A nanobody against a SWIM zinc finger protein

The target is a SWIM zinc finger family protein from Lactiplantibacillus plantarum, or possibly one domain of it. The site spans several strands, their neighboring loops and a short stretch of helix. The structures and binding outcomes that follow are all computed predictions, with no measured affinity behind them.

Target sequence: MDWEDYFPTAIAERGYDYYLQGYVTDLKRTKTQITAMVTGTQDYGVVIDLANGDFHGGACECPYANSHPYCKHMAAVLCQATAADKPASPGLFECGVGP

Starting nanobody, 118 residues: QVQLQESGGGLVQAGGSLRLSCAASGTTFIPFYDGWYRQAPGKERELVAGIFSNGRIYYADSVKSRFTISRDNAKNTVYLQMNSLKPEDTAVYYCAAIYRDYEFEDYWGQGTQVTVSS

In silico complex, binder last:
Amino acid sequence: MDWEDYFPTAIAERGYDYYLQGYVTDLKRTKTQITAMVTGTQDYGVVIDLANGDFHGGACECPYANSHPYCKHMAAVLCQATAADKPASPGLFECGVGP
Amino acid sequence: QVQLQESGGGLVQAGGSLRLSCAASGTTFIPFYDGWYRQAPGKERELVAGIFSNGRIYYADSVKSRFTISRDNAKNTVYLQMNSLKPEDTAVYYCAAIYRDYEFEDYWGQGTQVTVSS
């Protein structure tokens, strides 16, 4: 799933940092959605919508998402979800820095 | 067993309004998230509006300022007020709910048809 092009580079990089710090918990993936909690000053819920297994937008509880379509919490969830999608490739997936 | 039931769909002239309701039964829990989605023929389902249990709200750009999502926790019901309707809003509208209390399982209604004639 390719999602990084939807995000401003700085937002994706902050999301990658959150993923590396282990702030994404309770990740669940269904046919239609990915949900998770992201630790910050408060715990924020994230919902990622999927279309045919591909990123198709989402929403987040954080204040930044009130005025922006994509936030670092969504990027963090996508980093963790796509890291799980790459077990057949032994390389490190580096969200936020591009392929 | 959580069940979601949409109502309020129908045929309306362009520029008109509709109010959709989605009532949840089979639970006393308030969902972590409610979303309204729509799917037009030949297109993929898309998020229209979402509301989180902390009151945070999301709108797709295509409906911002025209649609309003709200939730009545006492009635366990989420609403979508749709104003200034356009033919492009024609779709089946689905509600979805995600419950932290049910390990973030998602539940979906069966959908209600909204048709906007020009």
């Amino acid at each position: 799933m390719d999602w990084e092009d939807y995000f401003p580079t700085a937002i994706a990089e902050r999301g990658y940092d959150y993923y590396l710090q282990g702030y994404v918990t309770d990740l669940k993936r269904t046919k239609t959605q990915i949900t998770a909690m992201v630790t910050g000053t408060q715990d924020y819920g994230v919902v990622i919508d999927l279309a045919n297994g591909d990123f198709h937008g989402g929403a987040c509880e954080c204040p930044y998402a009130n005025s922006h379509p994509y936030c670092k919490h969504m990027a963090a969830v996508l980093c963790q979800a796509t890291a799980a999608d790459k077990p057949a490739s032994p390389g490190l997936f580096e969200c936020g820095v591009g392929p | 067993q959580v069940q979601l039931q949409e109502s309020g769909g129908g045929l309306v002239q362009a520029g008109g309004s509709l109010r959709l309701s989605c009532a949840a039964s089979g639970t006393t829990f308030i969902p972590f998230y409610d979303g309204w989605y729509r799917q037009a023929p030949g297109k993929e389902r898309e998020l229209v509006a979402g509301i989180f249990s902390n009151g945070r709200i999301y709108y797709a750009d295509s409906v911002k300022s025209r649609f309003t999502i709200s939730r009545d926790n006492a009635k366990n019901t989420v609403y979508l007020q749709m104003n200034s309707l356009k033919p492009e809003d024609t779709a089946v509208y689905y509600c979805a709910a995600i419950y932290r209390d049910y390990e973030f399982e998602d539940y979906w209604g069966q959908g209600t048809q909204v048709t906007v004639s020009s």

Numbering runs sequentially along each chain. Every mutant is made from the best design so far, the working design, and compared with it.

We begin in CDR3 with p.Ile98Val/p.Phe104Arg. The binder's Ile98 rests on target Thr35 and Val47, and its Phe104 on target Asp26 and Met37. Predicted binding is essentially unchanged, so the starting design stays. Val98 keeps only Thr35, and Arg104 lies against target Lys28 and Thr30. One salt bridge to the target forms elsewhere while another breaks, so gains and losses may cancel.

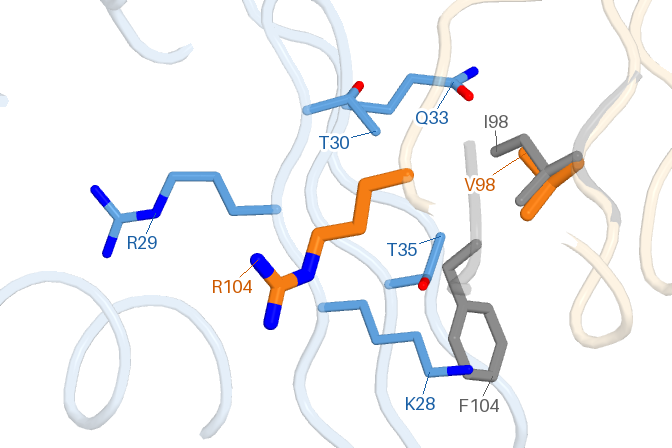
Overlaid poses for p.Ile98Val/p.Phe104Arg, with old side chains gray, new ones orange, and target residues, including Lys28, Thr30 and Thr35, blue. Here and below, any dashes link polar atoms that lie close in one sampled model; the discussion ignores those that don't recur across predictions.

In p.Arg100Ile, the replacement falls on a CDR3 arginine that leans on target Met37. Predicted binding is reduced, and it is dropped. Isoleucine finds no lasting contact, perhaps because a short, branched side chain lacks arginine's reach.

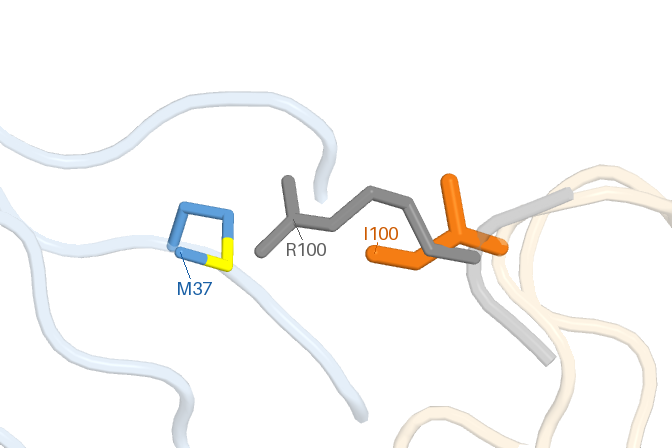
The p.Arg100Ile replacement with target Met37.

Over in CDR2, p.Asn54Arg changes an asparagine that sits against target Glu61. Predicted binding is greatly improved, and this becomes the working design. Arg54 forms a salt bridge with Glu61 and hydrogen bonds to the backbone of target Asp43. Its length and positive charge probably suit this acidic patch, letting it hold two stretches of the target at once.

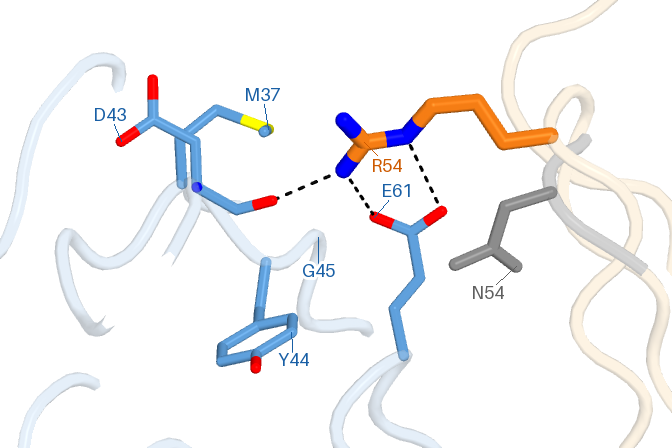
The p.Asn54Arg replacement with target Asp43, Gly45 and Glu61.

The mutant p.Arg54Tyr revisits that arginine, with its links to target Asp43 and Glu61. Here predicted binding is sharply reduced, and Arg54 stays. No reliable pose emerges, but a neutral ring cannot form the salt bridge, which suggests that size is no substitute for charge.

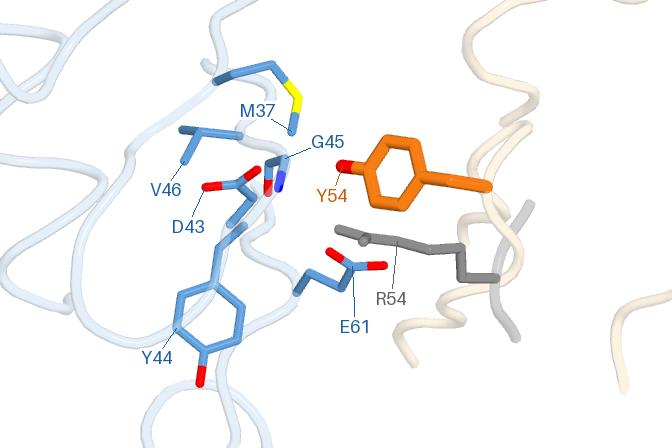
The p.Arg54Tyr replacement with target Asp43, Tyr44 and Glu61.

Next is p.Ile98Phe, where the binder's isoleucine now touches target Gln33 and Val47. Predicted binding is greatly reduced, so isoleucine remains. The ring lies on target Thr30 and Thr35 instead, and the binder's Phe104 loses its hold on target Lys28 and Thr35. The extra bulk may be displacing the loop.

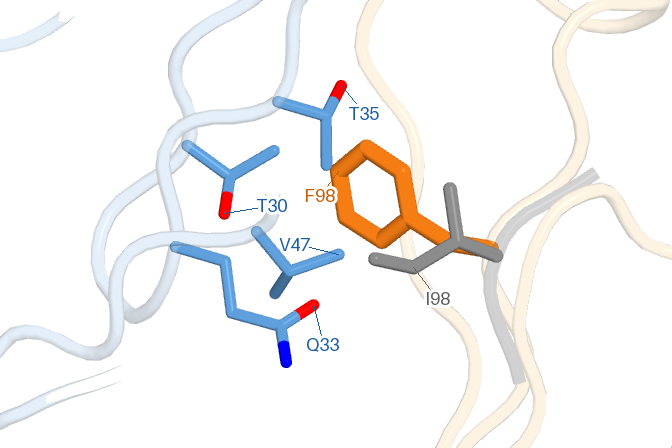
The p.Ile98Phe replacement with target Thr30, Gln33, Thr35 and Val47.

With p.Phe32Tyr/p.Arg100Leu, two loops change together. Phe32 in CDR1 covers target Thr35, Met37 and Gly45, while the binder's Arg100 now pairs with target Asp26. Predicted binding is much reduced, and neither replacement is kept. Tyr32 only grazes the target around Met37 and Gly45, and Leu100 just brushes target Lys28. The lost salt bridge is a plausible cause, though this pair cannot separate the two effects.

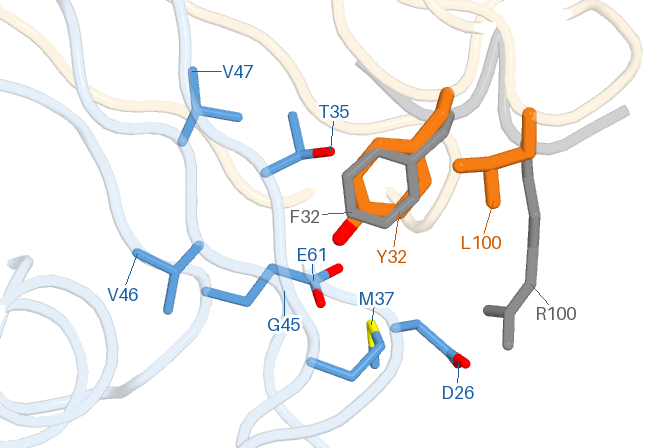
The p.Phe32Tyr/p.Arg100Leu replacements with target Asp26, Met37 and Gly45.

Now take p.Phe104Pro, at a CDR3 ring that currently lies on target Lys28 and Thr35. Predicted binding is improved, and proline joins the working design. Pro104 keeps only Lys28, but the binder's Asp106 gains a hydrogen bond to the backbone of target Lys31 and settles against target Thr32. Proline restricts the backbone, so it may help by shaping the loop for its neighbor.

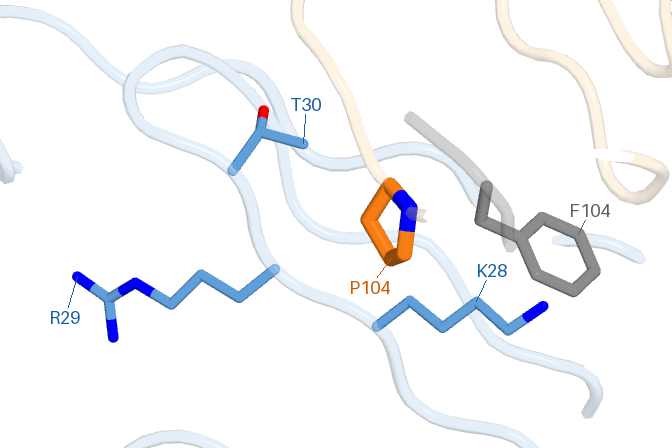
Overlaid poses for p.Phe104Pro with target Lys28, Arg29 and Thr30.

In CDR2, p.Tyr58Trp enlarges a ring resting on target Ala59. This leaves predicted binding about unchanged, and the tyrosine stays. Tryptophan also reaches target Ala65, but the binder's Arg56 and Asp106 lose hydrogen bonds to target Asn66 and Lys31, respectively, which may offset the added surface.

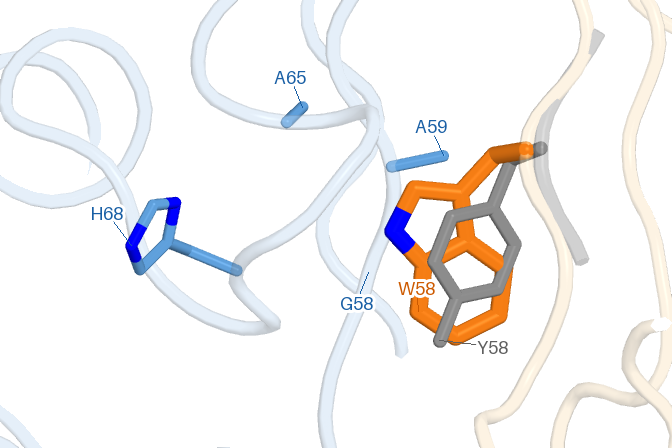
The p.Tyr58Trp replacement with target Ala59 and Ala65.

The pair p.Arg100Pro/p.Asp106Lys alters two charged CDR3 residues. Arg100 engages target Asp26 and Met37, and Asp106 hydrogen bonds along the target loop from Thr30 to Thr32. Predicted binding is strongly reduced, and both are discarded. The model finds no convincing pose. Losing the salt bridge or reversing the charge beside a lysine-bearing target loop could each be responsible.

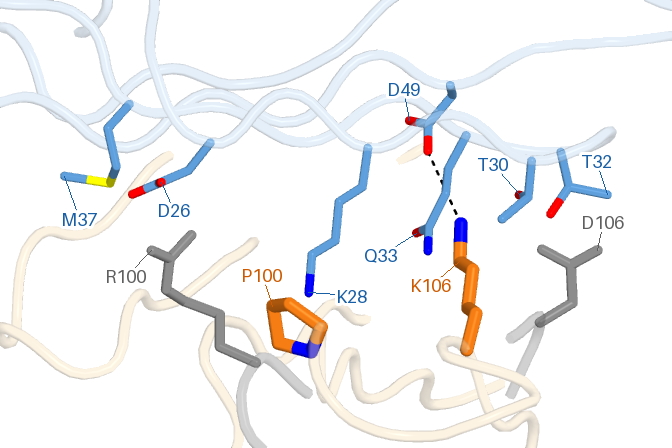
The p.Arg100Pro/p.Asp106Lys replacements with target Asp26, Thr30 and Thr32.

For p.Tyr33Leu/p.Pro104Tyr, the binder's Tyr33 starts on target Val47 and its Pro104 on target Lys28. Predicted binding is reduced by a wide margin, so the working design stands. The pose is uncertain. Removing a CDR1 ring and loosening CDR3 might both matter, but neither is isolated.

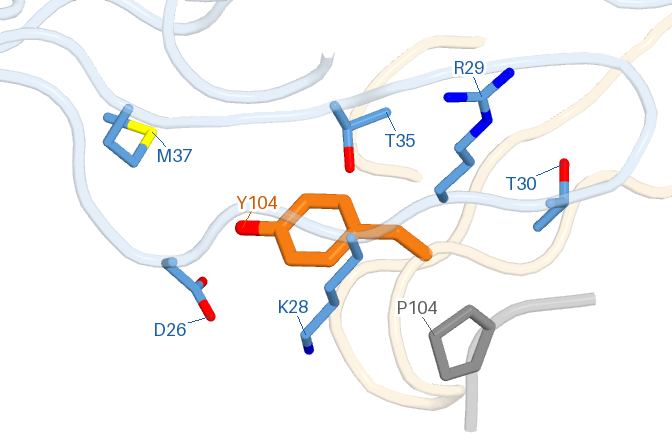
The p.Pro104Tyr replacement, laid onto the earlier pose, with target Asp26, Lys28 and Thr35.

We return to CDR2 with p.Arg56Thr/p.Tyr58Arg. The binder's Arg56 touches target Glu61 and hydrogen bonds to its backbone and to target Asn66, while Tyr58 rests on target Ala59. Predicted binding is improved, and both replacements are carried forward. Thr56 simply sits against Glu61. Arg58 lies along target Ala59, Ala65 and Asn66, hydrogen bonding to Asn66 and to the backbone of target Cys60, Glu61 and Cys62. Arginine seems better placed here to reach those backbone oxygens, although the gain belongs to the pair.

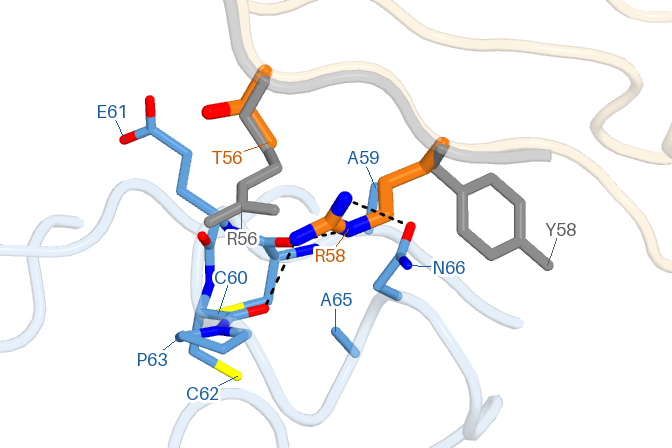
The p.Arg56Thr/p.Tyr58Arg replacements with target Ala59, Cys60, Glu61, Cys62 and Asn66.

The mutant p.Tyr33Ser shrinks a CDR1 residue that now spans target Val47 and Ala59. Predicted binding is reduced, and tyrosine is retained. Serine hardly reaches Val47, probably leaving this small hydrophobic patch poorly covered.

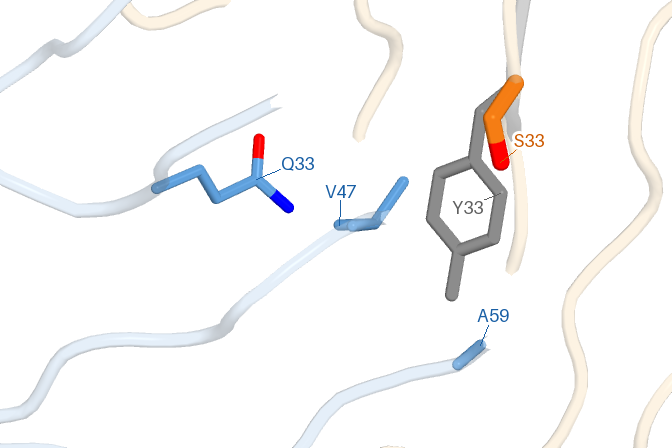
The p.Tyr33Ser replacement with target Val47 and Ala59.

Then comes p.Phe52Lys, at a CDR2 ring that covers target Gly45, Val47, Ala59, Cys60 and Glu61. Predicted binding is severely reduced, and Phe52 stays. No dependable pose is found. Even with Glu61 nearby, a flexible, charged chain is presumably a poor cover for this largely nonpolar surface.

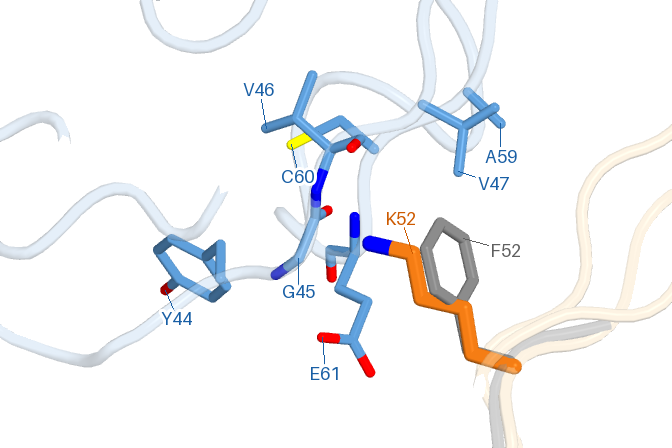
The p.Phe52Lys replacement, laid onto the earlier pose, with target Gly45, Val47, Ala59 and Glu61.

Here p.Phe32Tyr appears alone, with the binder's phenylalanine resting on target Met37 and Gly45. Predicted binding is effectively unchanged, and the replacement is not adopted. Tyr32 makes only glancing contacts with those residues and with target Val46 and Glu61. This tolerance points toward p.Arg100Leu as the trouble in the earlier pair, though the working design has since changed.

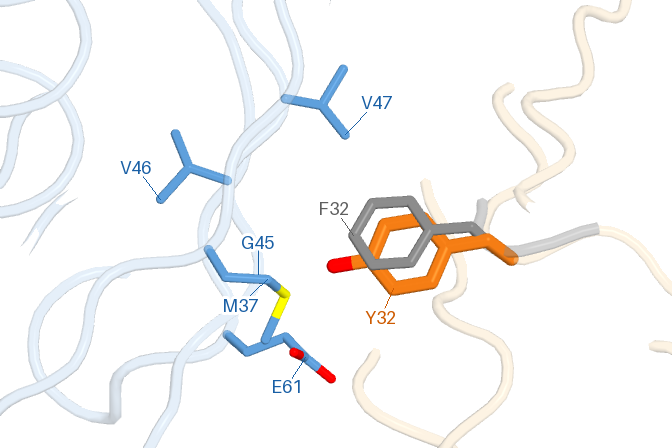
The p.Phe32Tyr replacement with target Met37, Gly45, Val46 and Glu61.

In p.Phe32Tyr/p.Tyr33Phe, the CDR1 rings trade places, the first starting on target Met37 and Gly45, the second on target Val47 and Ala59. With predicted binding roughly unchanged, the working design holds. Tyr32 touches Met37 and hydrogen bonds to the backbone of target Val46, while Phe33 keeps both its partners. At binder position 33, the ring appears to matter more than the hydroxyl.

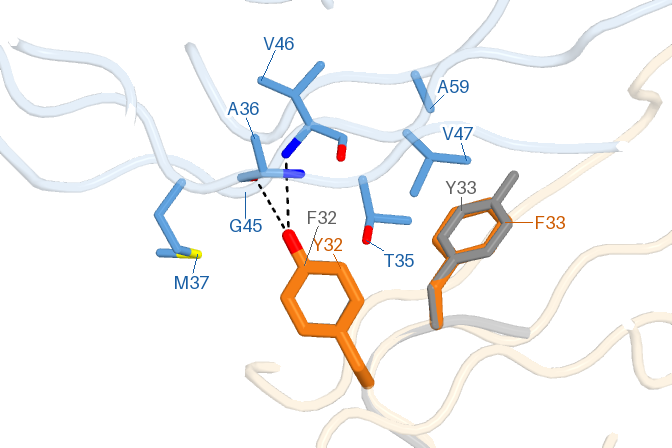
The p.Phe32Tyr/p.Tyr33Phe replacements with target Met37, Val46, Val47 and Ala59.

Consider p.Asp106Leu, at the binder aspartate that hydrogen bonds to target Thr30, Thr32 and the backbone of Lys31 and Thr32. Predicted binding is reduced, so aspartate remains. Leucine rests on target Thr30 and Gln33 but has no polar group to offer, and the binder's Pro104 loses target Lys28. This loop appears to want a hydrogen bond acceptor.

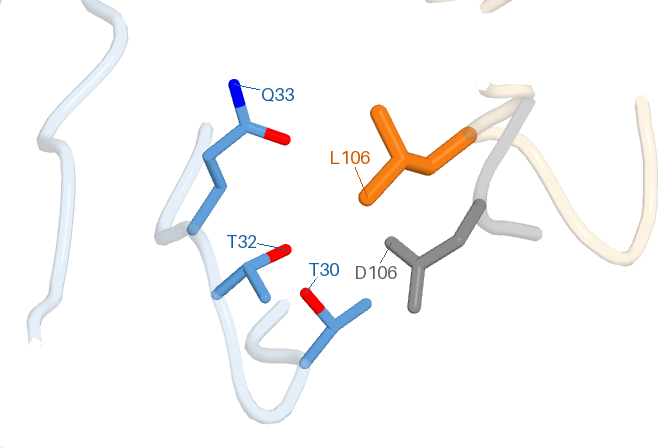
Overlaid poses for p.Asp106Leu with target Thr30, Thr32 and Gln33.

The mutant p.Phe32Leu/p.Phe52Ile replaces two binder rings, one on target Met37 and Gly45, the other spanning target Gly45, Val47 and Ala59 through Glu61. Predicted binding is heavily reduced, and both rings stay. There is no trustworthy pose to inspect. Hydrophobicity alone seems insufficient, though we cannot tell which replacement costs more.

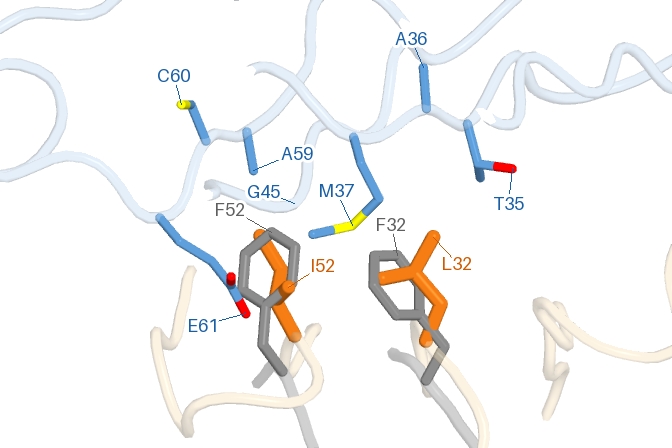
The p.Phe32Leu/p.Phe52Ile replacements with target Met37, Gly45, Ala59 and Glu61.

With p.Phe52Asn, only the binder ring over target Gly45, Val47 and Ala59 through Glu61 changes. Predicted binding is greatly reduced, and the mutant is set aside. Again the model cannot place the binder with confidence. Every mutant lacking this ring has fared badly, suggesting that a broad, flat side chain fits best over the target's small residues.

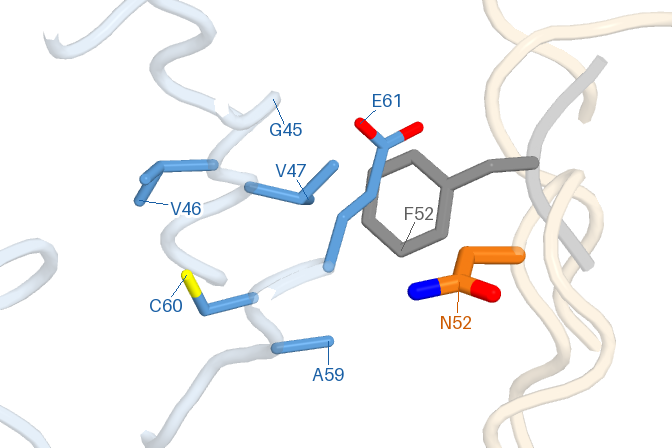
The p.Phe52Asn replacement with target Gly45, Val47, Ala59 and Cys60.

In p.Thr56Glu, the binder's threonine starts against target Glu61. Predicted binding is virtually unchanged, and Thr56 stays. Glutamate keeps that contact, and the binder's Arg58 now also rests on Glu61. The contacts do not explain why adjacent like charges cost so little.

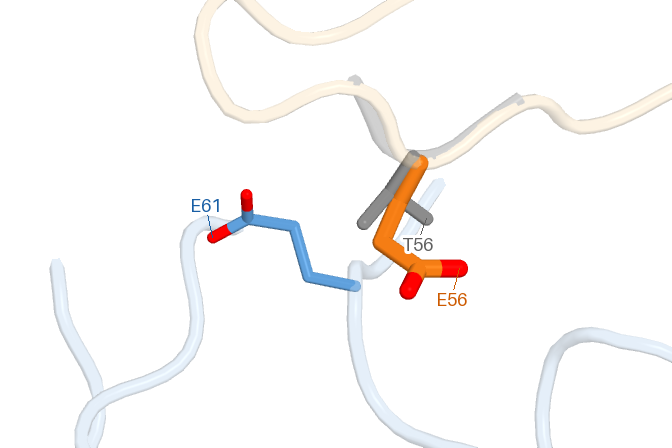
The p.Thr56Glu replacement with target Glu61.

The best design overall is therefore p.Asn54Arg/p.Arg56Thr/p.Tyr58Arg/p.Phe104Pro. Its predicted binding is greatly improved over the start, and its interface is modelled with confidence.

Final sequence: QVQLQESGGGLVQAGGSLRLSCAASGTTFIPFYDGWYRQAPGKERELVAGIFSRGTIRYADSVKSRFTISRDNAKNTVYLQMNSLKPEDTAVYYCAAIYRDYEPEDYWGQGTQVTVSS

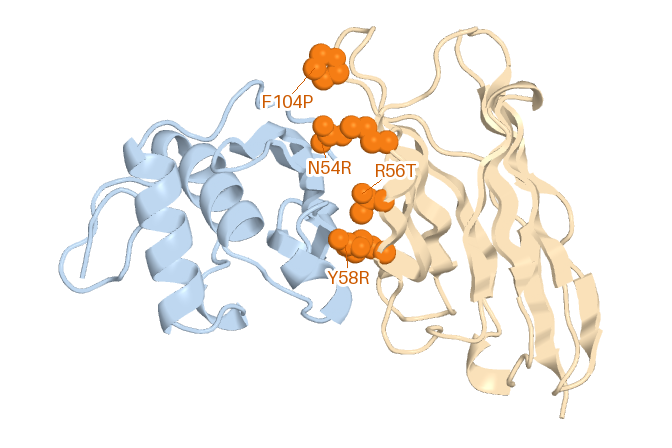
The final complex, with the target pale blue, the binder pale orange, and side chains that differ from the start as orange spheres.

What does this target want from a binder? The predictions favor rings over its strands: phenylalanine at binder position 52, and phenylalanine or tyrosine at 32 and 33, with the more compact isoleucine at 98. Around these, they favor arginine at binder position 54 for target Asp43 and Glu61, at 100 for target Asp26, and at 58, alongside Thr56, for the target backbone from Cys60 to Cys62. In CDR3, they prefer proline at 104 and aspartate at 106, facing the target's Thr30 to Thr32 loop. Binder position 56 seems comparatively forgiving. The predictions argue against removing the rings at binder positions 33 or 52, putting a ring at 98, or trading Arg54, Arg100 or Asp106 for an uncharged, greasier side chain.